Designing a nanobody against a superinfection exclusion protein

How can one binder suit a surface that is oily in some places and charged in others? The target, a superinfection exclusion protein from Pseudomonadota (possibly one domain of it), presents nonpolar side chains, exposed backbone and acidic residues within a single site. Burying the nonpolar groups is generally favorable, but polar groups that give up their water need new partners.

None of the binders described here has been made or assayed, so all structures and outcomes are computed predictions.

Target sequence: MSALQVWWIPQVPMKAFTVPVASIEEAKKILTVLAAYDLFQYENNVKPDYCNAGGLSEYVDDAGEGEPGWVDWYDEEGRDIDDLMREEA

Starting nanobody: EVQLVESGGGLVQPGGSLTLSCAASGFTLRYKNVAWYRQAPGKKRELVAGIFSNGKIVYMDSVKGRFTISRDNAKNSVYLQMNSLRAEDTAVYYCATAGRYTPSLTEEELDLWGQGTLVTVSS

Residues are numbered sequentially along each chain, not by an antibody scheme. At the start, the binder's CDR2 loop places Phe52 against target Trp7, Ile9 and Ala53, while its CDR3 loop reaches from target Met14 and Lys15 across to Trp70 and Asp72. Each candidate is compared with the parent sequence, meaning the best design so far. All mutations are in the binder.

The first candidate, N54R+G99K, is predicted to stabilize the complex. In CDR2, Asn54 only grazes the target. Arg54 lies along target Asp72 and Asp80, forms salt bridges with Asp80 and Asp82, and hydrogen-bonds to the backbone of target Gly54. Position 99 in CDR3 has no persistent contact before or after. A long cation plausibly suits this acidic patch, although the effects of the two mutations cannot be separated. Both enter the parent sequence.

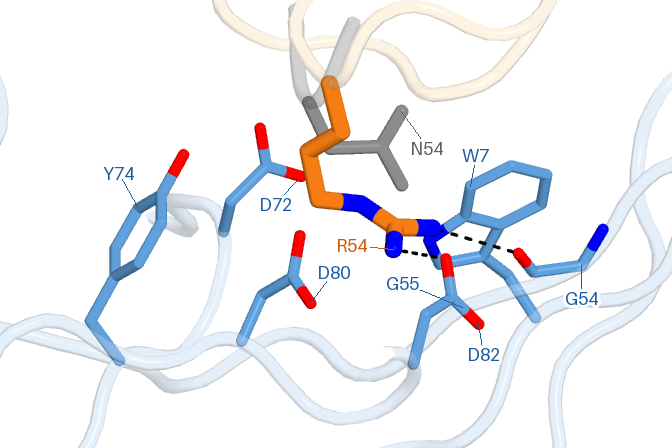
N54R is shown near target Gly54, Asp72, Asp80 and Asp82, with the old side chain gray, the new one orange and target residues blue. Here and below, any dashes link polar atoms that lie close in one sampled model; a bond that most other predictions lack is treated as absent in the text.

V58W+E109Q is predicted to be harmful. In CDR2, Val58 rests on target Val12 and Cys51; tryptophan trades Cys51 for Pro13 and hydrogen-bonds to the Val12 backbone. In CDR3, Gln109 loses the contact that glutamate makes with target Lys15. Binder Phe52, Met60 and Thr106 also lose some packing. Either added bulk or lost charge could be responsible, and neither mutation is kept.

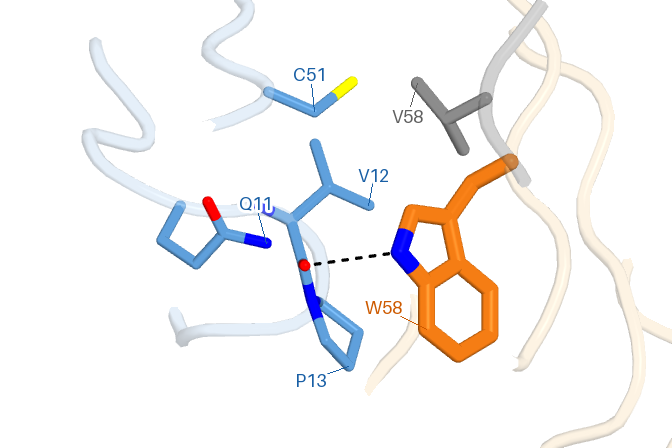
V58W is shown beside target Val12, Pro13 and Cys51.

For F52L+R54N, the prediction is strong destabilization. Leu52 still touches target Trp7 but misses Ile9 and Ala53, while Asn54 gives up the arginine's salt bridges. Binder Lys56 also loses its hydrogen bond to the backbone of target Asn52. Nonpolar packing and charge pairing suffer together, so the blame cannot be divided. The parent sequence stays.

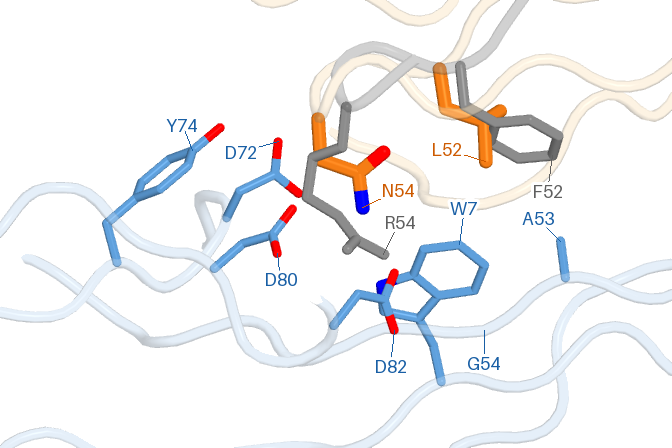
F52L and R54N appear with target Trp7, Ala53, Asp80 and Asp82.

Y101N, in CDR3, is predicted to be very harmful and is dropped. Tyr101 lies against target Ser57, Trp70, Val71 and Asp72, with hydrogen bonds to Trp7, Ser57 and Asp72. Asparagine retains only the Val71 contact. Although binder Lys99 now meets target Glu65, other CDR3 residues lose contacts with target Lys15 and Ala16, suggesting that the ring helps seat this loop.

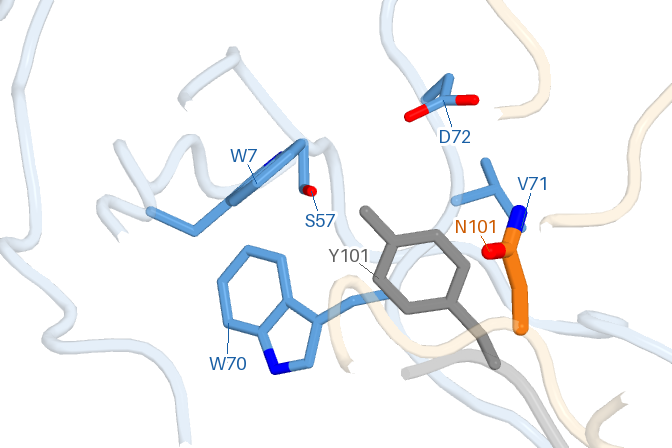
Y101N is drawn with target Trp7, Ser57, Trp70, Val71 and Asp72.

F52T is predicted to destabilize the complex greatly and is also dropped. The model cannot place this binder reliably, so threonine's contacts are unknown. A small, partly polar side chain probably cannot replace the phenyl ring's cover over target Trp7, Ile9 and Ala53.

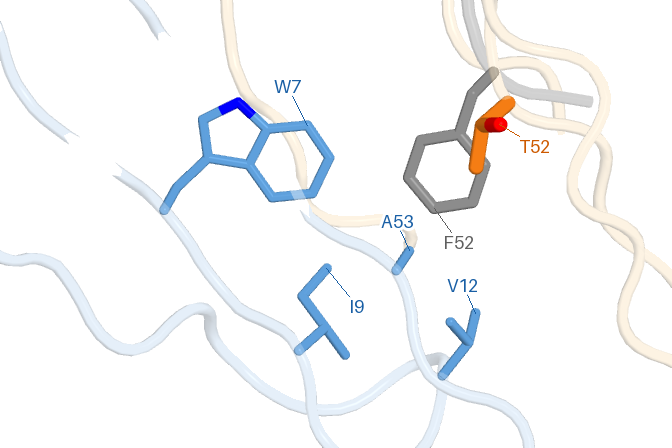
The site of F52T is shown with target Trp7, Ile9, Val12 and Ala53.

T106S, in CDR3, is predicted to be helpful. Thr106 leans on target Met14 and Lys15, whereas Ser106 makes a main-chain hydrogen bond to the backbone of target Pro13. Removing a methyl group may let the backbones approach each other. Binder Met60 and Pro103 lose contact with target Val12 and Ala16, respectively, yet the balance favors serine, which joins the parent sequence.

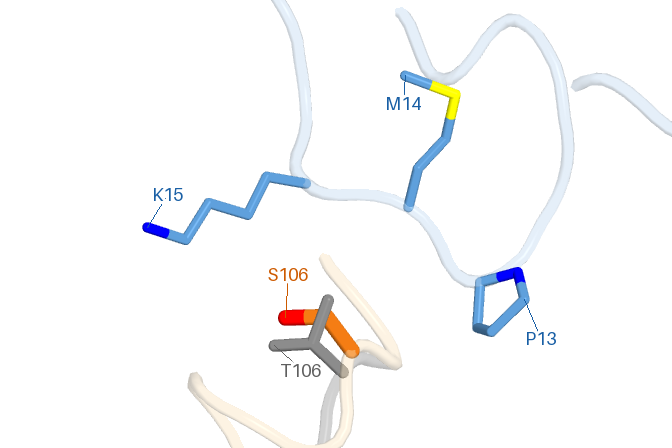
T106S is shown next to target Pro13, Met14 and Lys15.

K56S+Y101N is predicted to be severely harmful. In CDR2, Lys56 touches target Ala53 and hydrogen-bonds to the Asn52 backbone; serine does neither. Asn101 exchanges the tyrosine's broad packing and its bond to target Asp72 for a hydrogen bond to the backbone of target Ala63. Both loops lose contacts, and the pair is set aside.

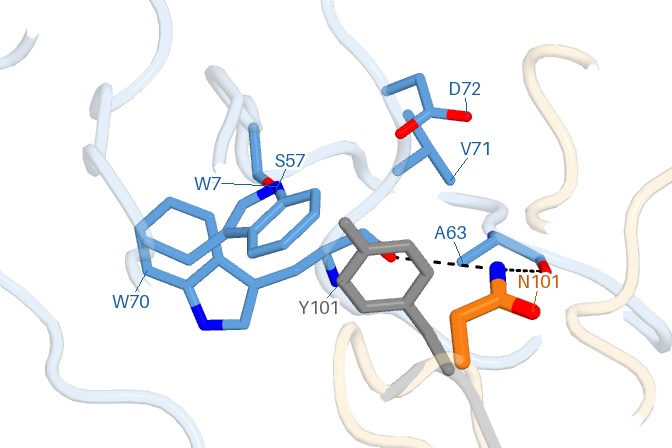
Y101N from this pair is shown with target Ser57, Ala63, Trp70 and Asp72.

Y101N alone, now in the parent sequence carrying Ser106, is predicted to destabilize the complex strongly. Asn101 again bonds to the backbone of target Ala63 and leaves the surface that tyrosine covers. This mutation is thus enough for a large predicted loss without K56S, and it is not kept.

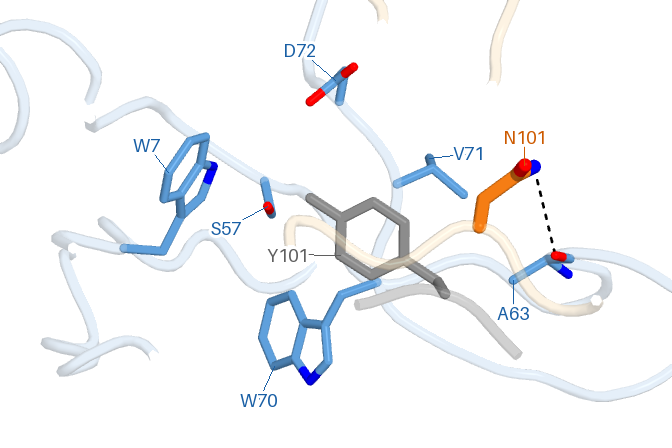
Y101N appears among target Ser57, Ala63, Trp70, Val71 and Asp72.

With Y101E, the predicted effect is very harmful. Glutamate keeps the contact with target Val71 and hydrogen-bonds to the backbones of Ala63 and Asp72, while binder Lys99 and Arg100 gain contacts with target Glu65 and Pro68. However, the ring is gone and a carboxylate now sits near that of target Asp72. Lost packing and repulsion likely outweigh the new bonds, so tyrosine stays.

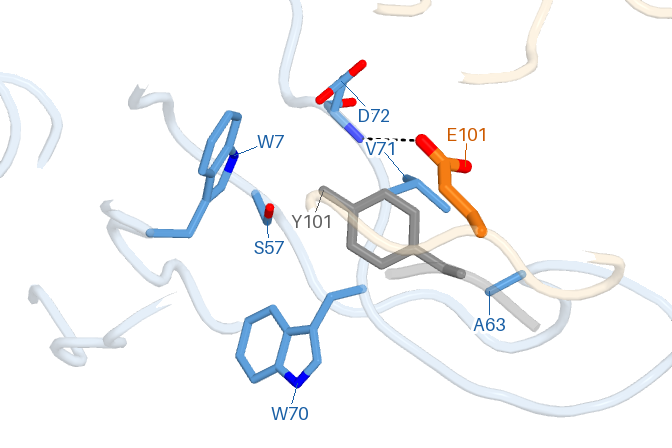
Y101E is drawn near target Ala63, Val71 and Asp72.

R54A+Y101D is predicted to destabilize the complex severely. Alanine cannot form the arginine's salt bridges to target Asp80 and Asp82, and Asp101 merely brushes target Ala63, Trp70 and Val71. Both replacements seem too short to do their predecessors' work, and neither is retained.

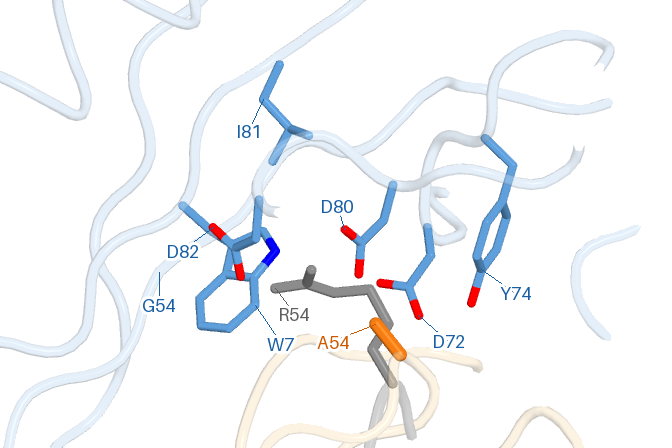
R54A is shown with target Asp72, Tyr74, Asp80 and Asp82.

R54H+Y101R is predicted to be highly harmful. Histidine, shorter than arginine and mostly neutral, settles against target Trp7 without pairing with the aspartates. Arg101 touches target Ala63 and Val71 and bonds to the Ala63 backbone, but lacks the tyrosine's contacts with Ser57, Trp70 and Asp72. An arginine elsewhere in the interface apparently does not make up for these losses, and the parent sequence stands.

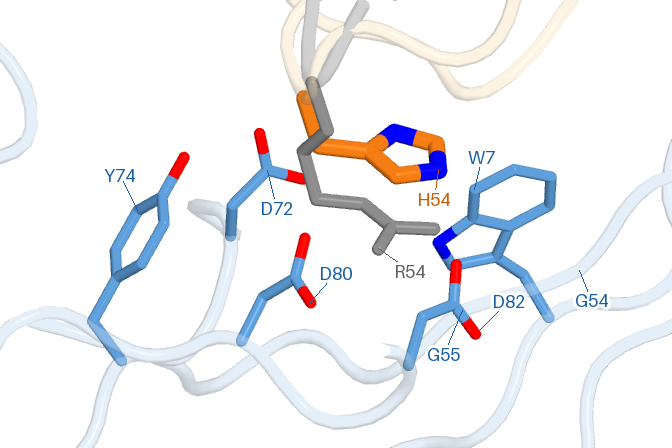
R54H appears beside target Trp7, Asp72, Asp80 and Asp82.

I57P+Y101N is predicted to stabilize the complex. Binder position 57, in CDR2, has no lasting target contact as isoleucine or proline. Asn101 gives up the tyrosine's packing and hydrogen-bonds to the backbone of target Trp70. Meanwhile CDR1 gains contacts: Thr28 bonds through its backbone to target Glu65, and Tyr31 rests on target Ala63 and Gly64. Binder Lys56 leaves target Asn52 and Ala53, and binder Val58 leaves target Cys51.

Because Y101N alone is predicted to be very harmful in the same parent sequence, the proline makes the difference. Its restricted backbone may reshape CDR2 and alter how the other loops meet the target, though its effect alongside Tyr101 is unknown. Both mutations are carried forward.

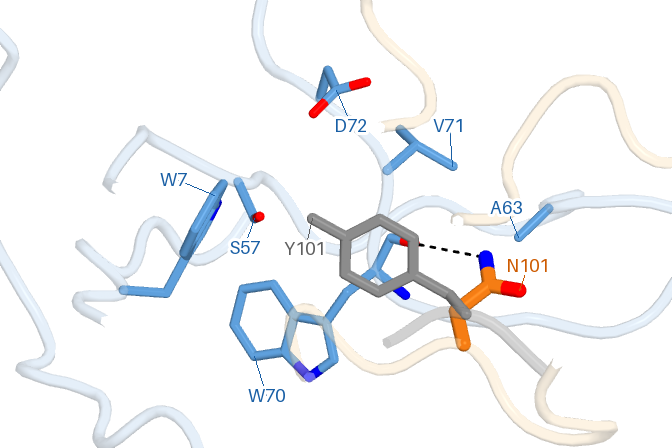
Y101N, paired here with I57P, is shown with target Ala63, Trp70, Val71 and Asp72.

S104D+S106T, both in CDR3, is predicted to be very harmful and is discarded. Asp104 keeps the serine's hydrogen bond to the backbone of target Ala16 and adds contact with Lys15. Ser106, which in this parent sequence lies against target Lys15, gives way to a threonine on Pro13 and Met14. These local changes hardly explain the result, but binder Tyr31 also loses target Ala63, Gly64 and Val71, hinting at a wider disturbance.

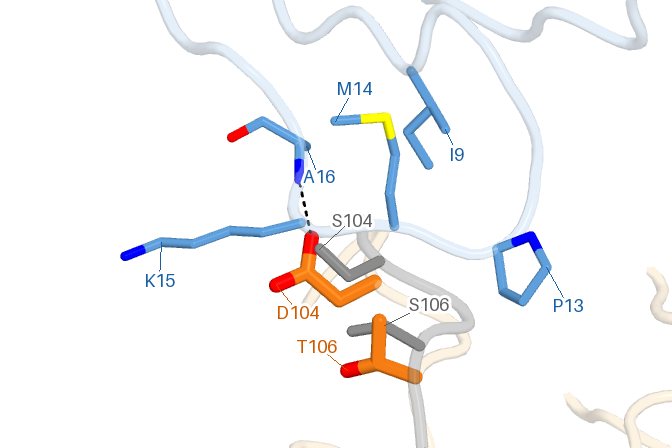
S104D and S106T are drawn with target Pro13, Met14, Lys15 and Ala16.

For F27N+K56Y, a large destabilization is predicted. Position 27 in CDR1 only skims target Glu65 with either side chain. Lys56 now forms a salt bridge with target Asp82, despite lying near Arg86, and tyrosine replaces this with packing on target Ala53. Binder Thr28 and Tyr31 also release the target loop from Ala63 to Glu65. Either loss could matter, and neither mutation is adopted.

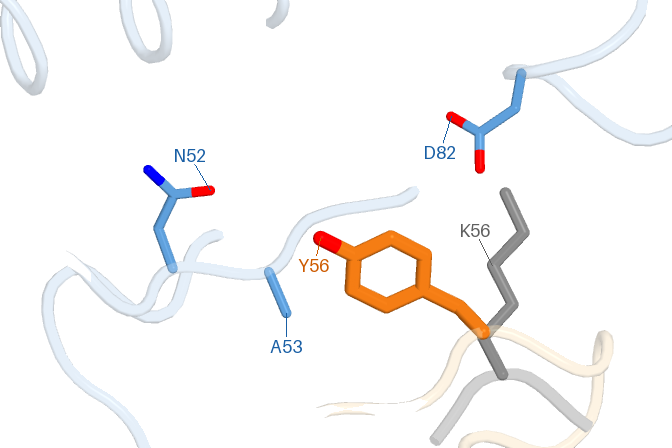
K56Y is shown near target Asn52, Ala53 and Asp82.

S53N, in CDR2, is predicted to be severely harmful. Ser53 hydrogen-bonds to target Asp72, but the asparagine variant yields no trustworthy arrangement of the complex to compare. Perhaps this position has room for a hydroxyl but not a larger amide. Serine remains.

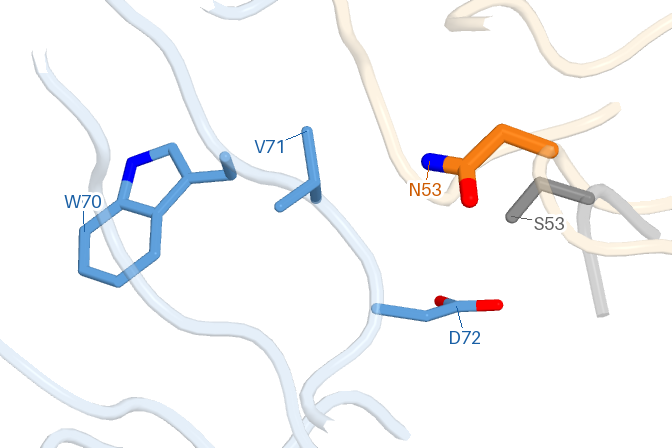
The site of S53N is drawn with target Trp70, Val71 and Asp72.

G26Y+S106R is predicted to destabilize the complex greatly. In CDR1, Gly26 has a glancing contact with target Glu65, and tyrosine finds no steady partner. Arg106 extends the serine's contact with target Lys15 to Pro13 and Met14. The binder shifts, regaining CDR2 contacts with target Cys51 through Ala53 while losing CDR1 contacts with Ala63 through Glu65. Added bulk at either position may drive the shift, and the parent sequence is unchanged.

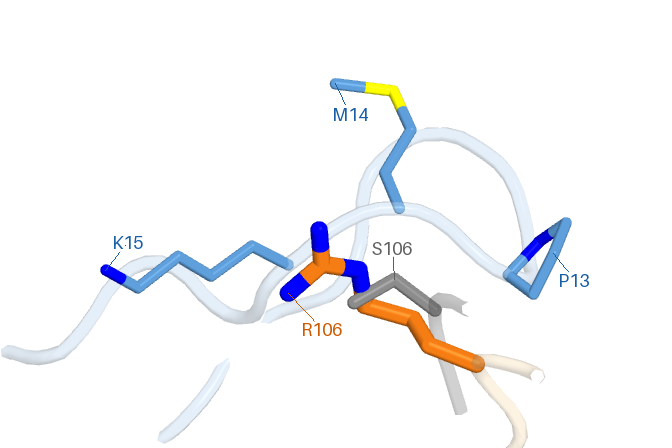
S106R appears alongside target Pro13, Met14 and Lys15.

The CDR2 pair R54M+K56I is predicted to be very harmful. Met54 keeps a main-chain hydrogen bond to target Asp72 and rests against Trp7, but lacks the arginine's salt bridges to Asp80 and Asp82 and its bond to the Gly54 backbone. Ile56 only grazes target Asp82, with which the lysine pairs. Binder Ser106 regains its backbone hydrogen bond to target Pro13, yet depriving the acidic patch of both cations probably costs much more. Neither mutation is kept.

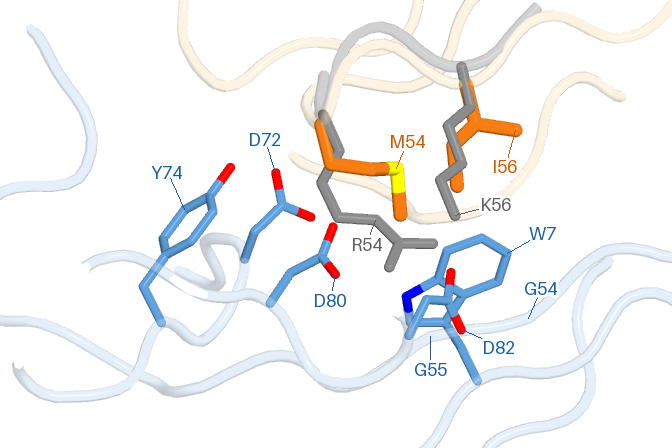
R54M and K56I are shown with target Trp7, Gly54, Asp72, Asp80 and Asp82.

Y59L is predicted to be harmless, with no clear gain. Tyr59 in CDR2 scarcely reaches target Cys51, and leucine makes no regular contact, so there seems little to lose. The parent sequence keeps its tyrosine.

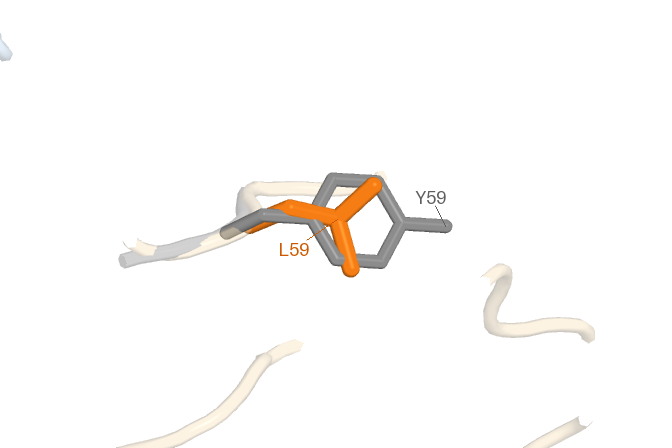
Y59L is shown in close-up, with no target residue near enough to be drawn.

The best design overall carries N54R+I57P+G99K+Y101N+T106S and is predicted to form a far more stable complex than the starting nanobody, with a confidently modelled interface.

Final sequence: EVQLVESGGGLVQPGGSLTLSCAASGFTLRYKNVAWYRQAPGKKRELVAGIFSRGKPVYMDSVKGRFTISRDNAKNSVYLQMNSLRAEDTAVYYCATAKRNTPSLSEEELDLWGQGTLVTVSS

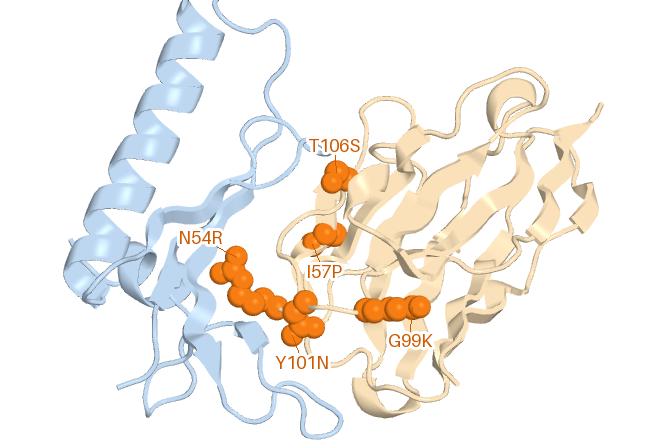
The whole final complex is shown with the target pale blue, the binder pale orange and the side chains that differ from the start as orange spheres.

For this target, the predictions favor a binder anchored by CDR2: an aromatic ring at 52 over target Trp7, Ile9 and Ala53, a small hydroxyl at 53 for target Asp72, and long cations at 54 and 56 facing the acidic patch of target Asp80 and Asp82. Every candidate that removes one of these fares much worse, although 54 and 56 change only alongside other mutations. In CDR3, the predictions favor serines at 104 and 106 beside target Lys15 and Ala16, with binder Glu109 pairing with that lysine.

At binder position 101, the favored side chain depends on context: tyrosine with Ile57, or asparagine with Pro57, where binder Thr28 and Tyr31 engage the target loop from Ala63 to Glu65. The predictions argue against placing an acid near target Asp72, shrinking the ring at 52, enlarging Ser53, or making changes that draw CDR1 away from that loop.